Designing a minibinder against an AAA+ ATPase domain-containing protein

Target sequence: MAASSHLLITGRPGIGKTTLIKWAVEMARRLSIPFTGFYTEEIREKGERTGFRVISLTDGKADILALKGAESRFKVGKYGVFVDRFESIAIPAIKGSTLLVIVDEIGKMELHSERFKEIVRSLLRGFHPRLLATIQEKSLRLLDSWGVRDRVQLLRLEKKGDERAREAISRWIENLRHEKDQSL

Starting binder: MEKIRKFLEEFAENFPEQLPLYRRNFLEDAEKTSPEEAFRKFERDVRRQFLAALRELRKVVKSE

Every structure and outcome described here is a computer prediction of the interface, and none is a laboratory measurement.

What happens when the binder's Asn25, in helix 1, becomes an aromatic residue, Asn25Phe?

Result: a predicted loss. Asn25 only grazes the target's Lys95, and with Phe there the binder has no reliable placement. So faint a contact does little to explain the loss.

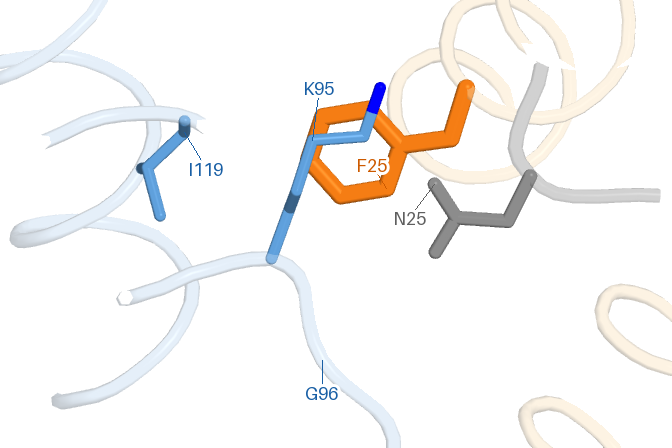
Asn25Phe near the target's Lys95, Gly96 and Ile119, with the old side chain gray, the new one orange and target residues blue. In every panel, a dashed line is a polar contact in that particular model; some don't hold up in repeat predictions, and the text doesn't count them.

How does the starting binder respond to Gln18His in helix 1 with Arg44Lys, Asp45Lys and Ala53Gly in helix 2?

Result: it ranks worse. Originally Arg44 and Asp45 hydrogen-bond to the target's Ser97, Ala53 rests on its Phe127, and Gln18 brushes its Ser122, Arg125 and Gly126. The variant's position is uncertain. Glycine removes a packing methyl group and tends to loosen helices, but no single change can be blamed.

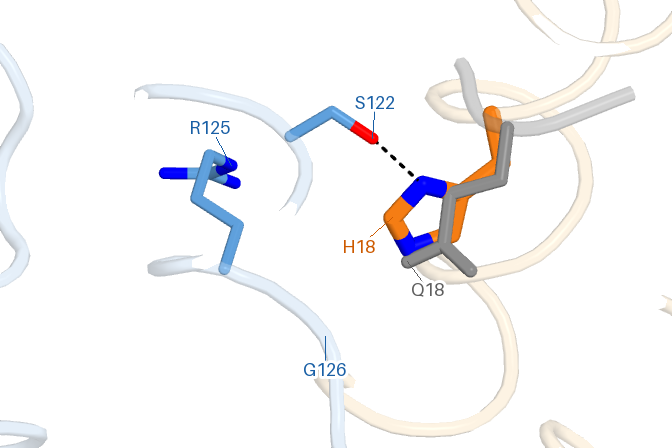
Gln18His beside the target's Ser122, Arg125 and Gly126.

What about Asn14Trp and Tyr22Leu in helix 1, with Ala52Ile and Arg55Lys in helix 2?

Result: the set is predicted to impair binding. Asn14 hydrogen-bonds to the target's Arg125 and Ala52 packs against its Phe127, while Tyr22 and Arg55 make little or no contact. No dependable arrangement emerges for the variant. Bulkier residues at 14 and 52 may crowd the interface, though neither is tested alone.

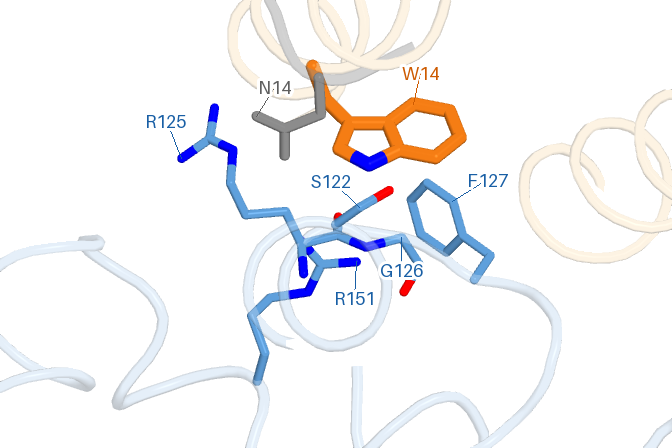
Asn14Trp with the target's Ser122, Arg125, Gly126, Phe127 and Arg151.

What does an arginine in each binder helix do, through Glu10Arg and Gln49Arg?

Result: a predicted gain, and both changes are carried forward. Glu10 sat near the target's Asp150, an acid facing an acid. Arg10 forms a salt bridge with it and hydrogen-bonds to the backbone of target Gly147, while the binder's Lys6 gives up its own bridge to Asp150. Arg49 trades glutamine's backbone hydrogen bonds with target Phe127 and His128 for one with Gly96, and packs on His128. Turning repulsion into attraction is a plausible cause, although the two changes cannot be separated.

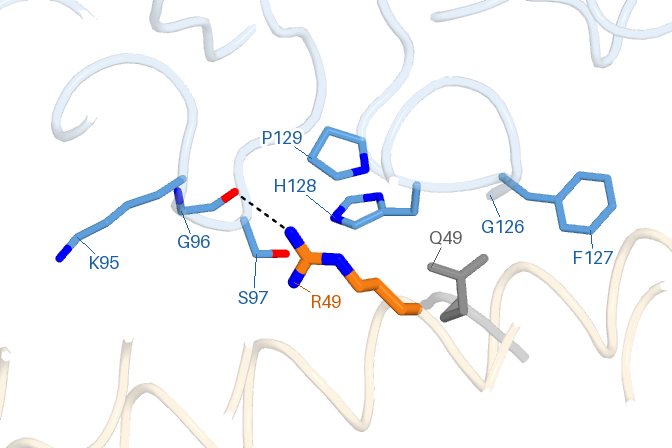
Gln49Arg among the target's Lys95, Gly96, Ser97, Phe127 and His128.

How does this new design fare with Asn14Gln, Glu28Asn and Asp29Lys in helix 1, and Glu56Asp in helix 2?

Result: it ranks far worse, and its placement becomes unreliable. In the best design so far, Glu28 forms salt bridges with the target's Lys95 and Arg115, and Asp29 also pairs with Lys95. Neutralizing one acid and reversing the other probably suits this positive patch poorly. Asn14's hydrogen bond to target Arg125 and Glu56's contacts with target Ser4 and Phe127 are also at stake.

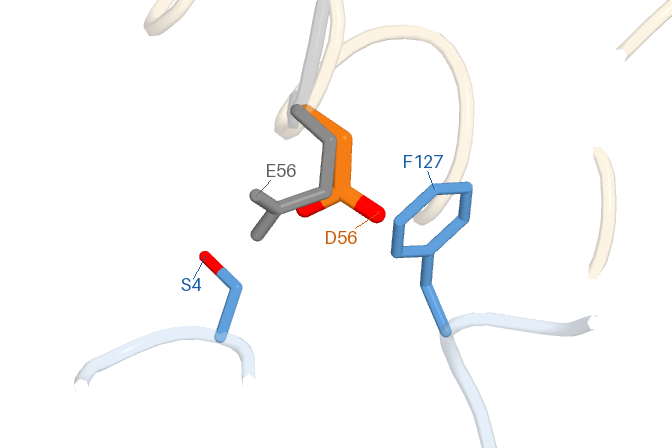
Glu56Asp, laid onto the earlier design's pose, near the target's Ser4 and Phe127.

Where do Arg49Gly and Ala52Leu, both in binder helix 2, lead?

Result: to a predicted loss. Gly49 lacks arginine's hydrogen bond to the target's Gly96 and only skims Phe127 and His128. Leu52 keeps alanine's contact with Phe127 but touches the target's Glu179 instead of His128. The binder shifts, suggesting that a long residue at 49, a small one at 52, or both help to seat it.

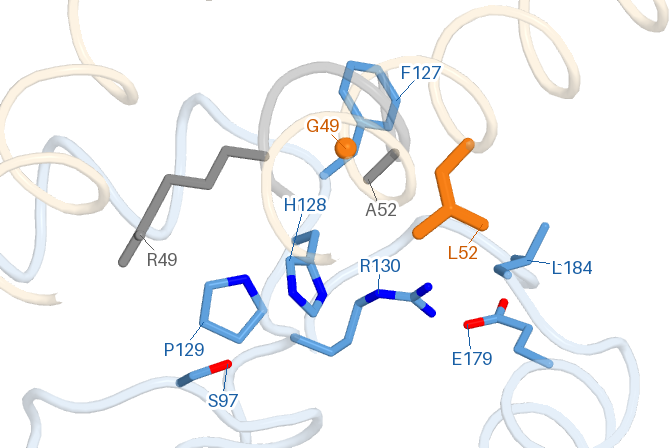
Ala52Leu and Arg49Gly near the target's Ser97, Phe127, His128 and Glu179.

What follows from Glu17Gln in binder helix 1 and Lys59His in helix 2?

Result: a large predicted loss, with no trustworthy model of the complex. Glu17 forms salt bridges with the target's Arg121 and Arg125, and Lys59 with its Glu179. Glutamine keeps glutamate's shape without the charge, and histidine is mostly neutral, so the loss of either pairing could be responsible.

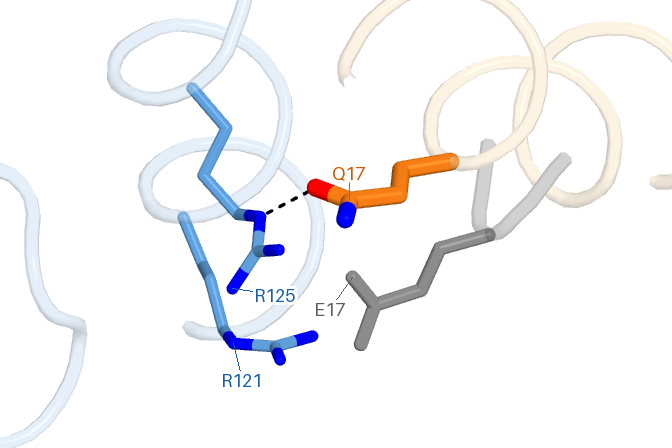
Glu17Gln facing the target's Arg121 and Arg125.

And if the binder takes an aromatic residue in each helix, Glu17Trp and Ala53Tyr?

Result: the variant ranks far worse. Again the binder cannot be placed with confidence. Tryptophan cannot form Glu17's salt bridges, and tyrosine may be too large where Ala53 meets the target's Phe127.

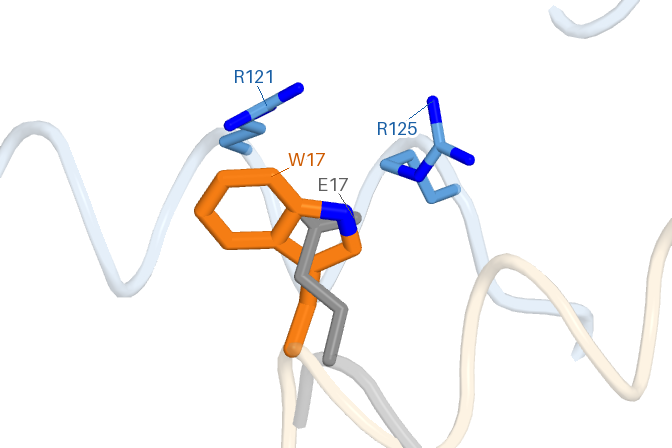
Glu17Trp next to the target's Arg121 and Arg125.

What is the effect of Asn14Asp alone, in binder helix 1?

Result: it is predicted to improve binding and is kept. Asn14 hydrogen-bonded to the target's Arg125, and Asp14 keeps the packing there while forming a salt bridge. Elsewhere, the binder's Arg49 leaves target His128 and bonds to the backbone of Ser122. Aspartate is about the size of asparagine, so the added charge is the likely benefit. The Trp and Gln tried here earlier, in company, both lacked it.

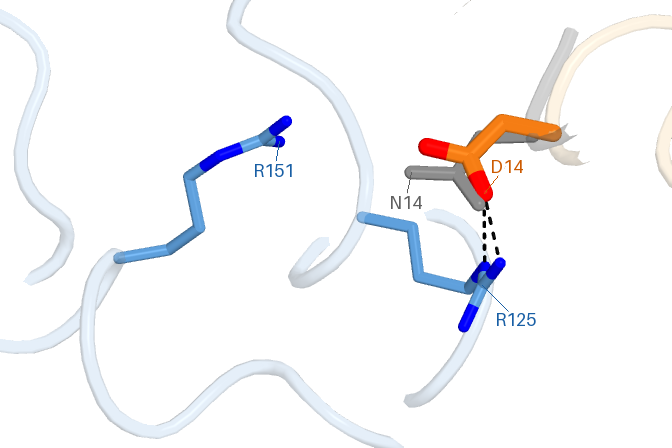
Asn14Asp near the target's Arg125 and Arg151.

With Asp14 in place, what does the binder's Glu17Trp do by itself?

Result: a large predicted loss. The acid that paired with the target's Arg121 and Arg125 is gone, and the binder finds no convincing position. This change is damaging even without Ala53Tyr. Since the variant with Gln17 also fell far, the missing charge is a likelier explanation than bulk alone.

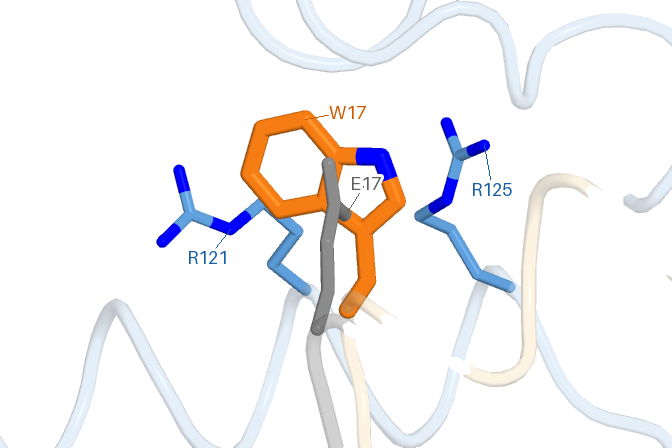
Glu17Trp with the target's Arg121 and Arg125.

How does Arg24Leu, further along binder helix 1, turn out?

Result: it ranks far worse. Arg24 packs against the target's Arg115 despite their like charges, whereas Leu24 makes no lasting contact. The binder also loses Gln18's hydrogen bond to target Ser122 and the salt bridges from Glu28 to target Arg115 and Asp29 to target Lys95. Arginine may help to hold this stretch in position, so an apparent repulsion can be a poor guide.

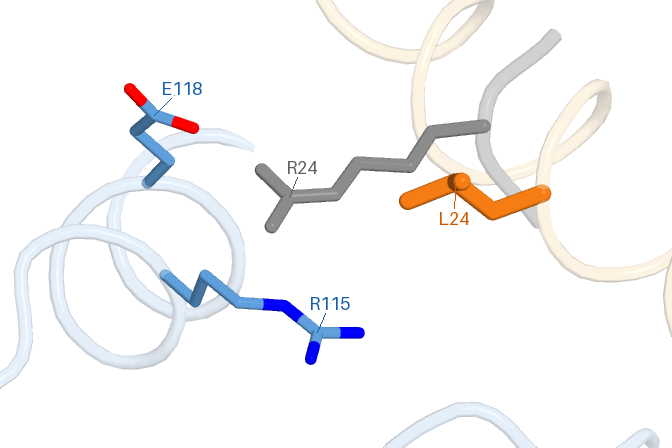
Arg24Leu near the target's Arg115 and Glu118.

What comes of reversing two charges in binder helix 2, Lys41Glu and Asp45Lys?

Result: the pair ranks better and joins the best design so far. Lys41 had no stable contact, but Glu41 hydrogen-bonds to the target's Ser97. Where Asp45 bonded to Ser97, the longer Lys45 reaches the backbone of target Lys95 and Gly96. A lysine amine suits backbone carbonyl oxygens, which may help, but the credit belongs to the pair.

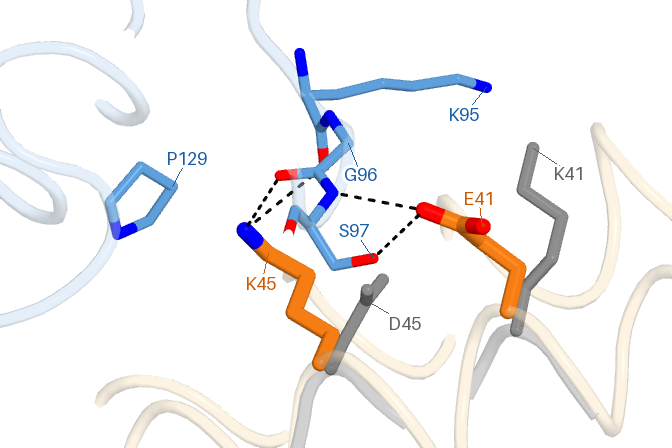
Asp45Lys and Lys41Glu by the target's Lys95, Gly96 and Ser97.

How does the binder do with Pro16Gly and Asn25Phe in helix 1, plus Arg44Lys and Arg48Leu in helix 2?

Result: a predicted gain, and all four are retained. Asn25 had come to hydrogen-bond to the target's Arg115; Phe25 instead packs on its Ile119, a good partner for a nonpolar ring, and keeps the contact with Lys95. Leu48 stays against target His128 without arginine's bond to the Ser97 backbone. Lys44 packs on Ser97 as Arg44 did, and position 16 remains out of contact. Asn25Phe alone ranked worse in the first step, so either its value depends on its surroundings or the other changes outweigh it.

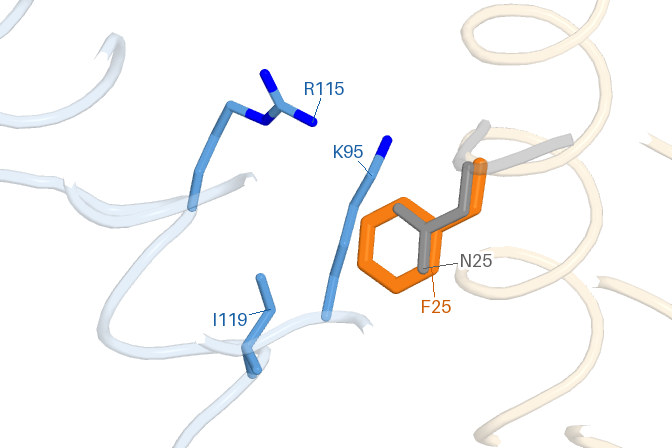
Asn25Phe with the target's Lys95, Arg115 and Ile119.

What does Val61Ile do, near the end of binder helix 2?

Result: the ranking is about the same, and Val61 stays. Neither side chain has a steady contact with the target, so the extra carbon probably has nothing to engage.

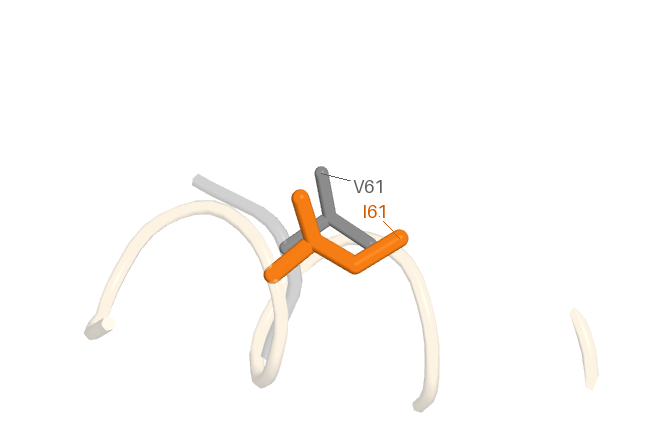
Val61Ile, with no target residue close enough to draw.

What about Leu27Phe in binder helix 1?

Result: no clear predicted change, so Leu27 remains. Unlike its neighbor Glu28, this position stays off the target with either residue.

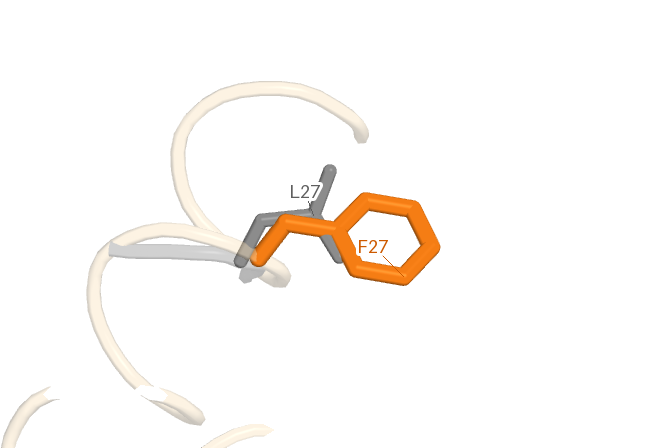
Leu27Phe, with no target residue near enough to show.

How does the binder respond to Arg55Asn in helix 2?

Result: it ranks roughly level, and the change is not kept. Arg55 only brushes the target's Gln182 and Asn55 loses even that, suggesting the contact matters little.

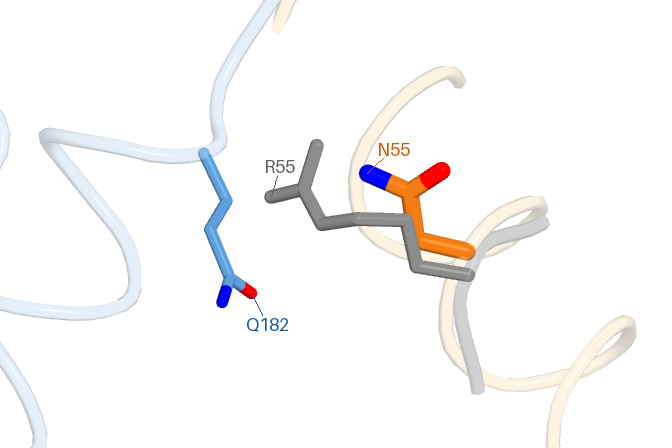
Arg55Asn near the target's Gln182.

What happens with Arg10Lys and Glu13Lys in binder helix 1, and Lys44Arg and Lys62Glu in helix 2?

Result: the combination is predicted to impair binding. Lys10 keeps the salt bridge to the target's Asp150 but lacks arginine's hydrogen bond to the Gly147 backbone and its packing on Arg151. Position 44 still rests on target Ser97, while 13 and 62 remain out of contact. Arginine's broad, flat tip may matter at 10, though this step does not isolate it.

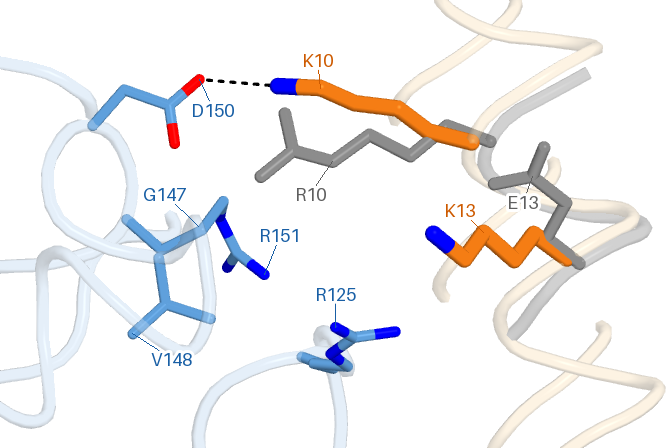
Arg10Lys and Glu13Lys near the target's Arg125, Gly147, Asp150 and Arg151.

The best design overall carries Glu10Arg, Asn14Asp, Pro16Gly, Asn25Phe, Lys41Glu, Arg44Lys, Asp45Lys, Arg48Leu and Gln49Arg. It ranks far better than the start, and its interface is predicted with confidence.

Final binder: MEKIRKFLERFAEDFGEQLPLYRRFFLEDAEKTSPEEAFREFEKKVRLRFLAALRELRKVVKSE

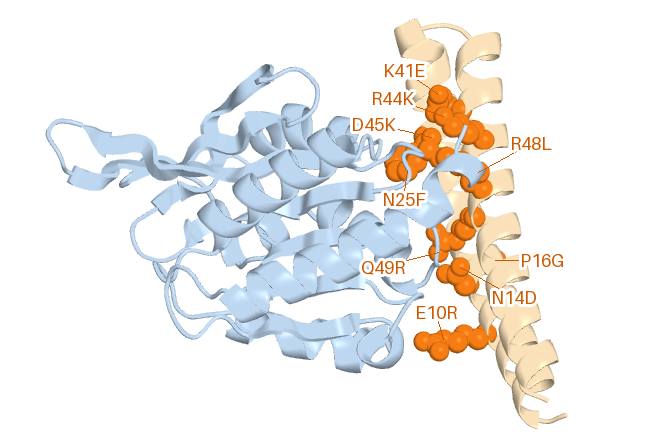
The whole final complex, with the target pale blue, the binder pale orange and side chains that differ from the start as orange spheres.

So what does this target want? The predictions favor a helix 1 that complements its charges: acids at binder positions 14 and 17 for the target's Arg125 and Arg121, acids at 28 and 29 for its Lys95 and Arg115, and arginine at 10 for its Asp150. They also favor arginine at 24, which in the final model pairs with target Glu118. The evidence is clearest at 14, 17 and 24, each changed alone.

Around the charges, the favored design packs Phe7, Ala52 and Glu56 on the target's Phe127, Leu48 on its His128 and Phe25 on its Ile119, while Gln18 and Arg49 hydrogen-bond to its Ser122. Glu41 and Lys45 arrived with a predicted gain, though their contacts are not evident in the final model.

The predictions argue against removing the acid at 17 or putting leucine at 24. Less firmly, because the changes came in groups, they disfavor losing the acids at 28 and 29, glycine at 49, and bulky residues at 52 or 53. The changes tried at 27, 55 and 61 make little predicted difference.